Interface mutations in a minibinder against a DNA2/NAM7 helicase-like domain

A tryptophan on a beta strand, just beyond a run of glycines, marks the binding site on the target, a DNA2/NAM7 helicase-like C-terminal domain-containing protein from Lactobacillales. All structures and binding effects here are model predictions, and experiments might show otherwise.

Target sequence: MVLPDSMSQPGGGAWIDIKGKSTNKFVKEQADWVKAEIEKHLEKKPESRPSIYVISPFKNVMIQLKATLKQSGFASSNIGTVHTFQGKEADIVYLVLGASSEEIGAARWTVTQPNLMNVAATRAKKEFYIIGDKELYRSIIGVLH

Starting binder sequence: LPEGLPETSPEYHLAMAMVPLAEHLLTVDYRGQSEETAARDRARFRELKSEVERRYAEALADERRRAAQ

Backbone model:
């Protein structure tokens, strides 16, 4: 399944703004969004499906994503941290940030790691999506100016 | 990017390249865009991502050279 028109062409990217309560960085609404998108892709014939990686900065978020996406039949080997996919690439990458405003330290850590968000972006051949609370991360990234 | 990285290091340039990409993604409203705006946003994304990719390749190559010494 293709994303909205702004992201339907090769080489596109977007930040998908999804907020929610977190439990140890995991935000269920973010996982649910990715699950729905992946299920749209899986509705296609196997030869028409893009390769997909799902990446998270946090181990707990990765574990919960694996549990969530297993329900759709998505391979757990395509879910991991940035180190999992070093030297590899996929057509589409979903970077699931996690965290809520009560965990600003975790969000700050993600943004300030020199080899996290940039490495995730380099894994994507065609499309790159960040899933997370824009307001939370905008405040942190704005301070980096 | 107060990481203590030298401004000449590939790691510094890689970190600096990610800032414009992240800022671009934070400002794009992907909902209800005209096709013209969507095409412009995709082109800008590709440009910024290409720069991140170039800097990542440079940082990786430099790391390998240092490890071989």
């Amino acid at each position: 399944m293709v994303l909205p028109d702004s992201m339907s062409q090769p080489g596109g990217g977007a930040w998908i703004d999804i907020k929610g309560k977190s439990t140890n960085k995991f935000v269920k609404e973010q996982a649910d969004w990715v699950k729905a998108e992946i299920e749209k892709h899986l509705e296609k014939k196997p030869e028409s499906r893009p390769s997909i990686y799902v990446i998270s900065p946090f181990k707990n978020v990765m574990i919960q994503l694996k549990a969530t996406l297993k329900q759709s039949g998505f391979a757990s080997s395509n879910i991991g941290t940035v180190h999992t996919f070093q030297g590899k690439e996929a057509d589409i990458v979903y970077l699931v940030l996690g965290a809520s405003s009560e965990e600003i330290g975790a969000a700050r850590w993600t943004v300030t790691q020199p080899n996290l968000m940039n490495v995730a972006a380099t894994r994507a051949k065609k499309e790159f999506y960040i899933i997370g609370d824009k307001e939370l991360y905008r405040s942190i990234i704005g301070v980096l100016h | 990017l107060p990481e203590g990285l030298p401004e000449t290091s590939p790691e510094y340039h890689l970190a600096m390249a990610m800032v414009p990409l992240a800022e671009h993604l934070l400002t794009v409203d992907y909902r209800g865009q005209s096709e013209e705006t969507a095409a412009r946003d995709r082109a800008r994304f590709r440009e910024l991502k290409s720069e991140v990719e170039r800097r990542y390749a440079e940082a990786l190559a430099d790391e390998r050279r240092r490890a071989a010494q």

Each variant of this 69-residue minibinder is built on, and compared with, the best design so far, called the template. All mutated residues belong to the binder.

The first variant, A15T/L21V/L26Y, alters helix 1. A15 and L21 graze target N118 and A121, respectively, while L26 lies against target W15, K134, R138 and I141. When these mutations enter the binder, predicted affinity falls sharply. The pose shifts, V21 has no steady partner, and Y26 loses target W15 and I141. A hydroxyl may suit that nonpolar patch poorly, although the three effects cannot be separated.

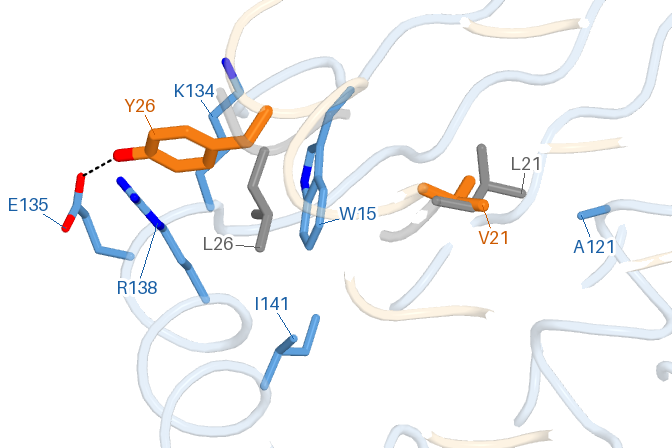
L26Y and L21V near target W15, A121, K134, R138 and I141, with old side chains gray, new ones orange and target residues blue. In every panel, a dashed line is a polar contact in that particular model; some don't hold up in repeat predictions, and the text doesn't count them.

L26F/Q33E replaces the same leucine and a loop glutamine that brushes target S6. Within the binder, the pair leaves predicted affinity about the same, and the template stays. F26 keeps all four of the leucine's packing partners, and E33 makes only glancing contact. The patch apparently has room for an aromatic ring.

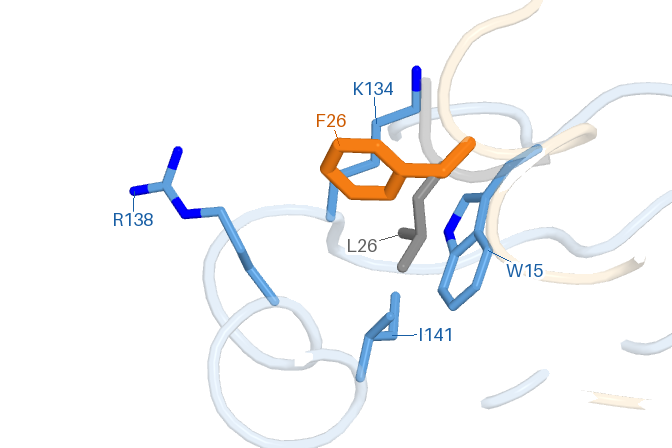
L26F among target W15, K134, R138 and I141.

M18N replaces a helix 1 methionine that rests on target M117 and N118. Predicted binding is down against the template. N18 hydrogen-bonds to target N118 but no longer reaches target M117, suggesting that the polar bonds do not repay the lost nonpolar packing.

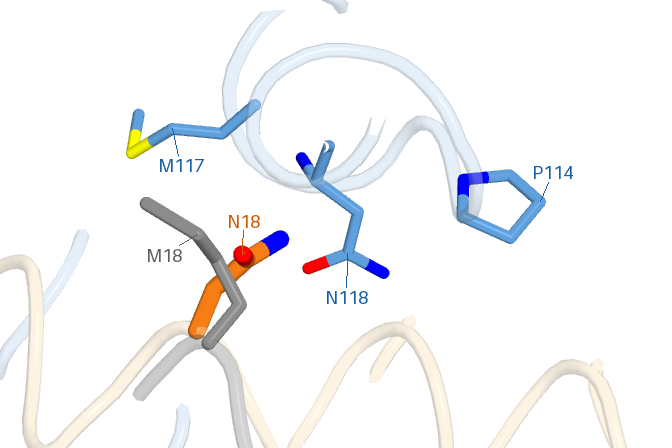
M18N beside target P114, M117 and N118.

E23R/E53D changes a helix 1 glutamate hydrogen-bonded to target H145 and a helix 2 glutamate lying against target T122. Carrying both, the design is predicted to bind more strongly, and it becomes the template. Each new residue only grazes the old partner, while binder L25 gains a backbone-to-backbone hydrogen bond with target W15. Better seating along that strand may contribute, but the local contacts do not explain the gain.

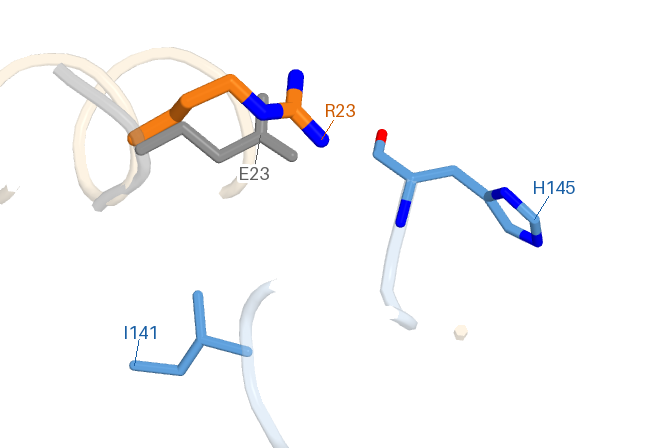
E23R near target I141 and H145.

L25W enlarges that helix 1 leucine, which sits among target G13, A14, F128 and I130. Predicted affinity is severely compromised. W25 reaches the same residues, but its backbone bond to target W15 is absent, the pose shifts, and binder V28 and Y30 leave target A14. The indole is probably too bulky to seat as leucine does.

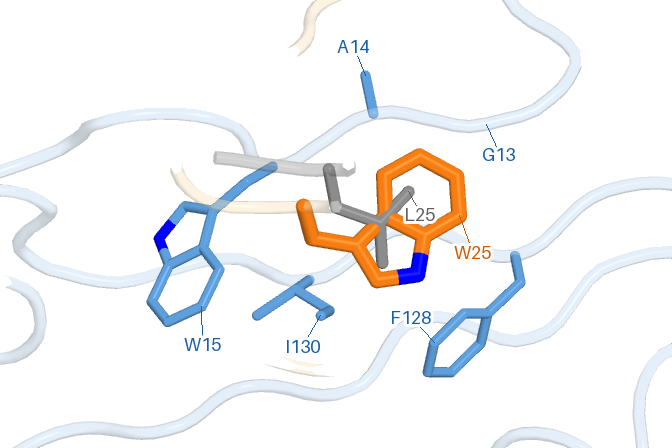
L25W among target G13, A14, W15, F128 and I130.

R42K exchanges a helix 2 arginine that hydrogen-bonds to target Q9 and lies along target P10 and G11. With lysine in place, predicted affinity holds, and the template is unchanged. K42 only skims target G11 and G12, so the arginine's contacts appear dispensable, at least when the charge is kept.

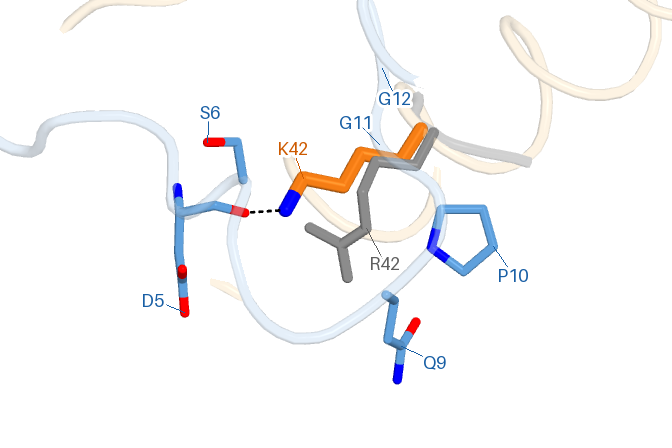
R42K beside target Q9, P10, G11 and G12.

L25I/R42N/Y56L alters the same leucine and arginine, plus a helix 2 tyrosine covering target V119 and T122. Together the changes greatly decrease predicted affinity, and no reliable binding pose emerges. Beta branching at position 25 or loss of the tyrosine's broad face could be responsible, as could the lost charge.

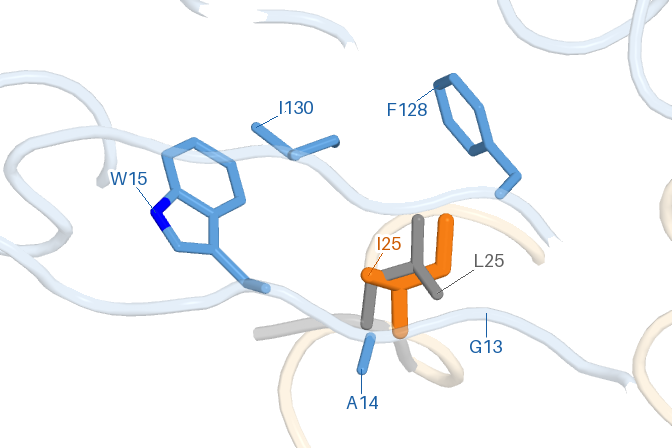
L25I with target G13, A14, W15, F128 and I130.

Y30W/K49L/Y56T changes Y56 again, along with a loop tyrosine touching target P4, A14 and I16 and a helix 2 lysine hydrogen-bonded to the backbone of target A121 and A124. Modelled binding is down relative to the template. W30 keeps target A14 and I16, L49 cannot form the lysine's bonds, and T56 trades its packing for a hydrogen bond to target N118. The helix 2 losses are a plausible cause, though none is isolated.

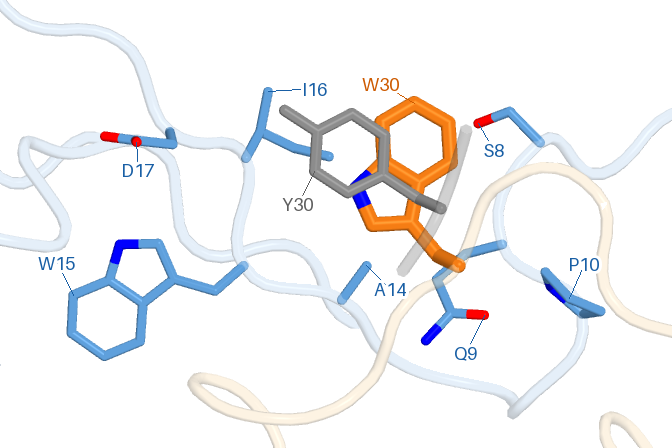
Y30W near target Q9, A14, W15 and I16.

L25Y puts tyrosine in place of the leucine nestled against target G13, A14, F128 and I130. Carrying it, the binder is expected to be far weaker than the template. It finds no dependable pose, consistent with a site too confined for a large aromatic side chain.

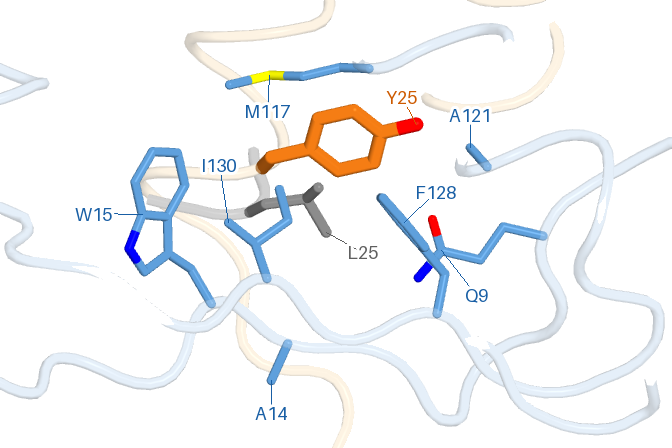
L25Y with target A14, W15, F128 and I130.

L14G/L21N/Y30W repeats the loop mutation and replaces two helix 1 leucines, one resting on target N118 and the other grazing target A121. Predicted affinity is heavily compromised, and the binder cannot be placed with confidence. Glycine and asparagine both favor helices less than leucine does, so helix 1 may be destabilized.

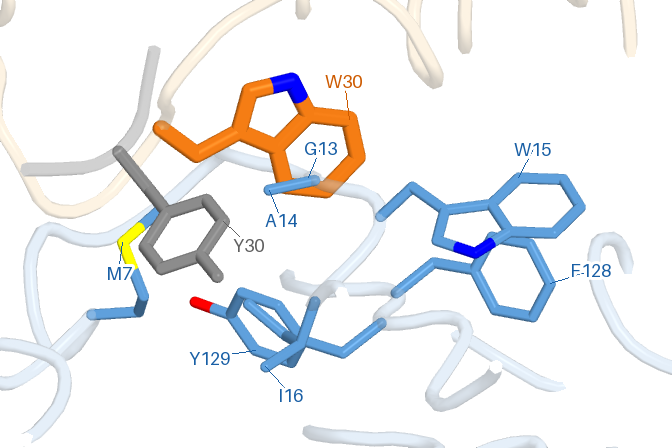
Y30W, overlaid on the template's pose, near target M7, A14, I16 and Y129.

L14S changes only the leucine that rests on target N118. When serine takes its place, predicted affinity rises, and this variant becomes the template. S14 hydrogen-bonds to that asparagine, and binder R42 gains a backbone bond with target G11. A small hydroxyl probably suits the polar amide better than a hydrocarbon does.

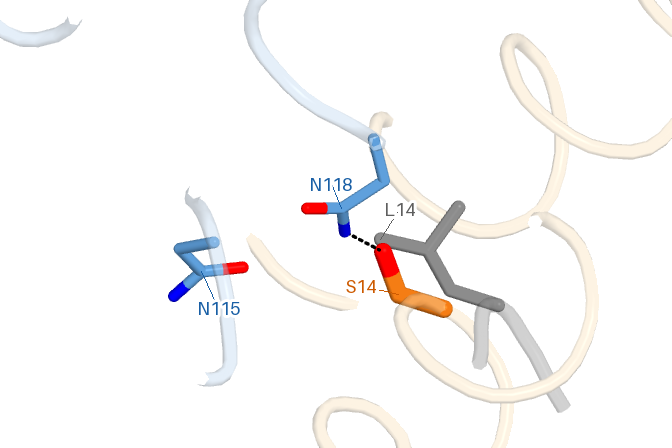
L14S beside target N115 and N118.

P2A/R23E/R42D replaces a loop proline against target P114, an arginine against target H145, and the arginine bonded to the backbone of target P10 and G11. Within the binder, these changes decrease predicted affinity. A2 only brushes target T112, E23 still meets target H145, and D42 touches target G11 without either hydrogen bond. Lost proline packing or the two charge reversals may account for the decline.

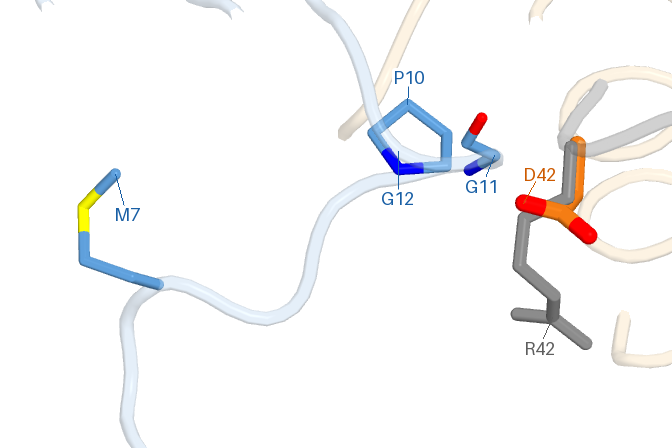
R42D near target M7, P10, G11 and G12.

E3F/R31G/L60Q alters two loop residues in faint contact with target T112 and M1, respectively, and a helix 2 leucine with no steady target partner. Predicted binding is up, and all three mutations pass into the template. F3 settles against target T112, P114 and L144, while binder A15 and V19 gain packing on target P114 and L144, respectively. G31 merely grazes the target and Q60 has no steady contact, so burial of the phenyl ring is the likeliest reason, though it is not tested alone.

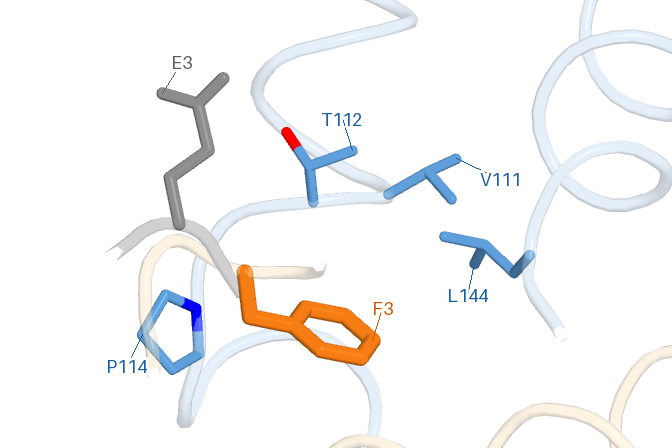
E3F among target V111, T112, P114 and L144.

S14L returns leucine to the position where serine now bonds to target N118 through both side chain and backbone. With this mutation, the design is predicted to bind far more weakly than the template. L14 touches the asparagine without either bond, and binder L25 loses its backbone bond to target W15. This reversal supports a preference for a small hydrogen-bonding residue here.

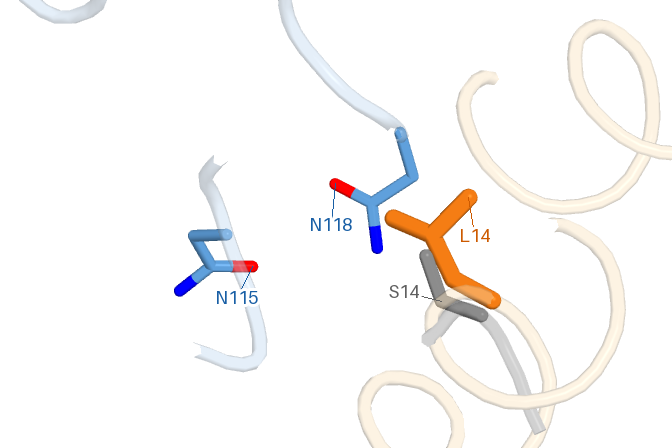
S14L beside target N115 and N118.

L26F, now alone, replaces a leucine lying against target W15 and K134. Predicted affinity is essentially unaltered, and the template keeps leucine. F26 adds contacts with target R138 and I141, but the extra coverage apparently brings no net benefit.

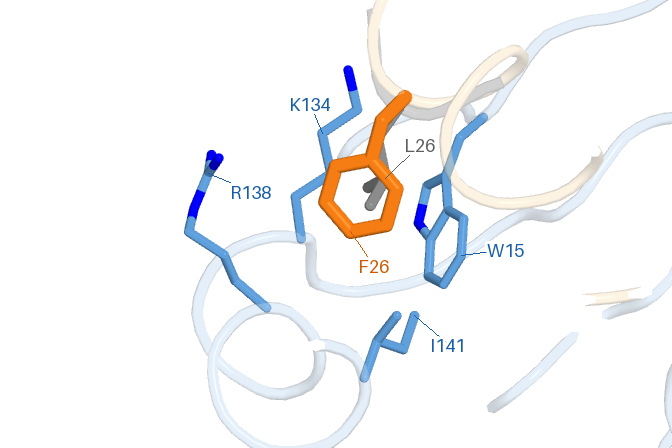
L26F with target W15, K134, R138 and I141.

L25P replaces the leucine that sits against target F128 and I130 and shares a backbone bond with target W15. When proline is introduced, predicted affinity falls steeply, and no credible pose remains. Proline lacks an amide hydrogen and probably distorts helix 1 while also removing the leucine's packing.

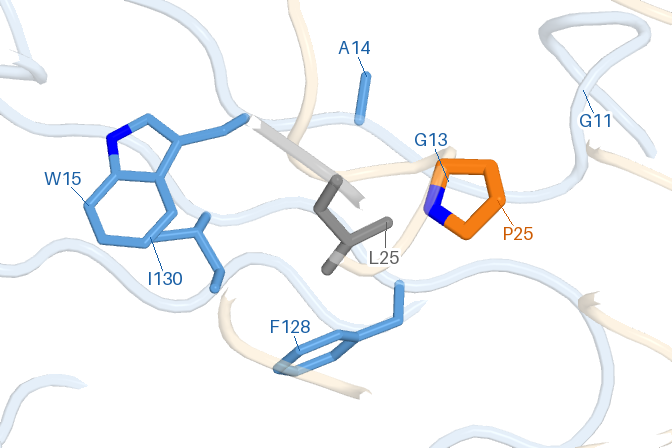
L25P, overlaid on the template's pose, with target G13, A14, W15, F128 and I130.

V19F/R23V/V52Y changes a helix 1 valine against target L144, an arginine skimming target I141 and G142, and a helix 2 valine against target N118. The combination greatly decreases predicted affinity and leaves the pose unresolved. Two aromatic rings in place of valines may crowd the interface, but there are no contacts to confirm this.

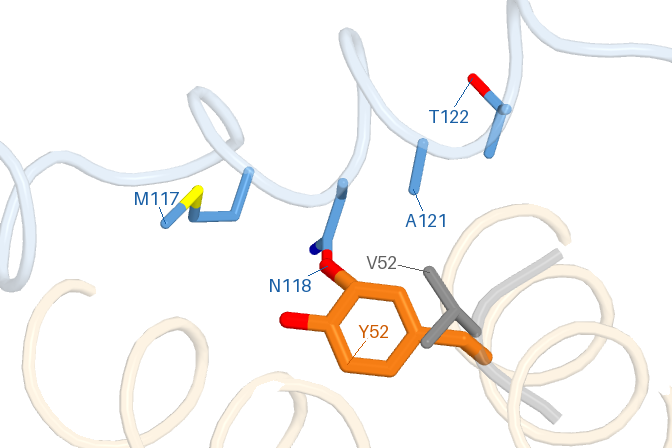
V52Y near target M117, N118, A121 and T122.

The best design carries E3F/L14S/E23R/R31G/E53D/L60Q. Its interface is modelled with confidence, and it is predicted to bind far better than the start.

Final binder sequence: LPFGLPETSPEYHSAMAMVPLARHLLTVDYGGQSEETAARDRARFRELKSEVDRRYAEAQADERRRAAQ

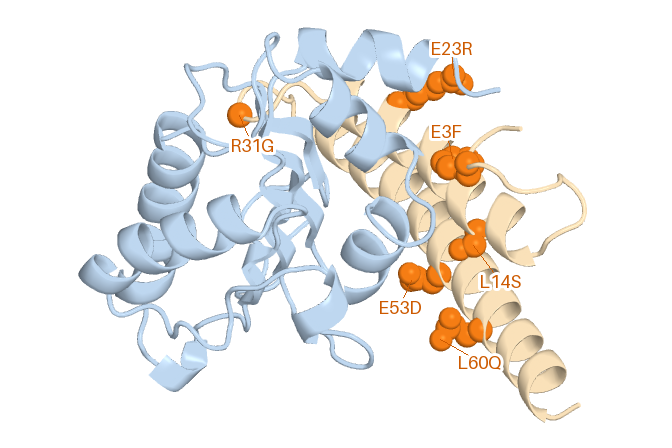
The final complex, with the target pale blue, the binder pale orange and side chains that differ from the start as orange spheres.

Against this target, the predictions favor leucine at binder position 25, seated on target G13, A14, F128 and I130 with a backbone bond to target W15. They also favor serine at binder position 14 to hydrogen-bond with target N118, and methionine over asparagine at position 18 to reach target M117. Binder position 26 accepts leucine or phenylalanine, and position 42 arginine or lysine. Evidence from combined mutations is less certain, but supports binder F3 on target P114 and L144, the binder pair R23 and D53, and keeping binder Y30, K49 and Y56.

The clearest choices to avoid in the binder are tryptophan, tyrosine or proline at position 25 and leucine at position 14. Helix-weakening residues in helix 1, acidic residues at both 23 and 42, and bulky rings at 19 and 52 also accompany weaker predicted binding, though only in combinations.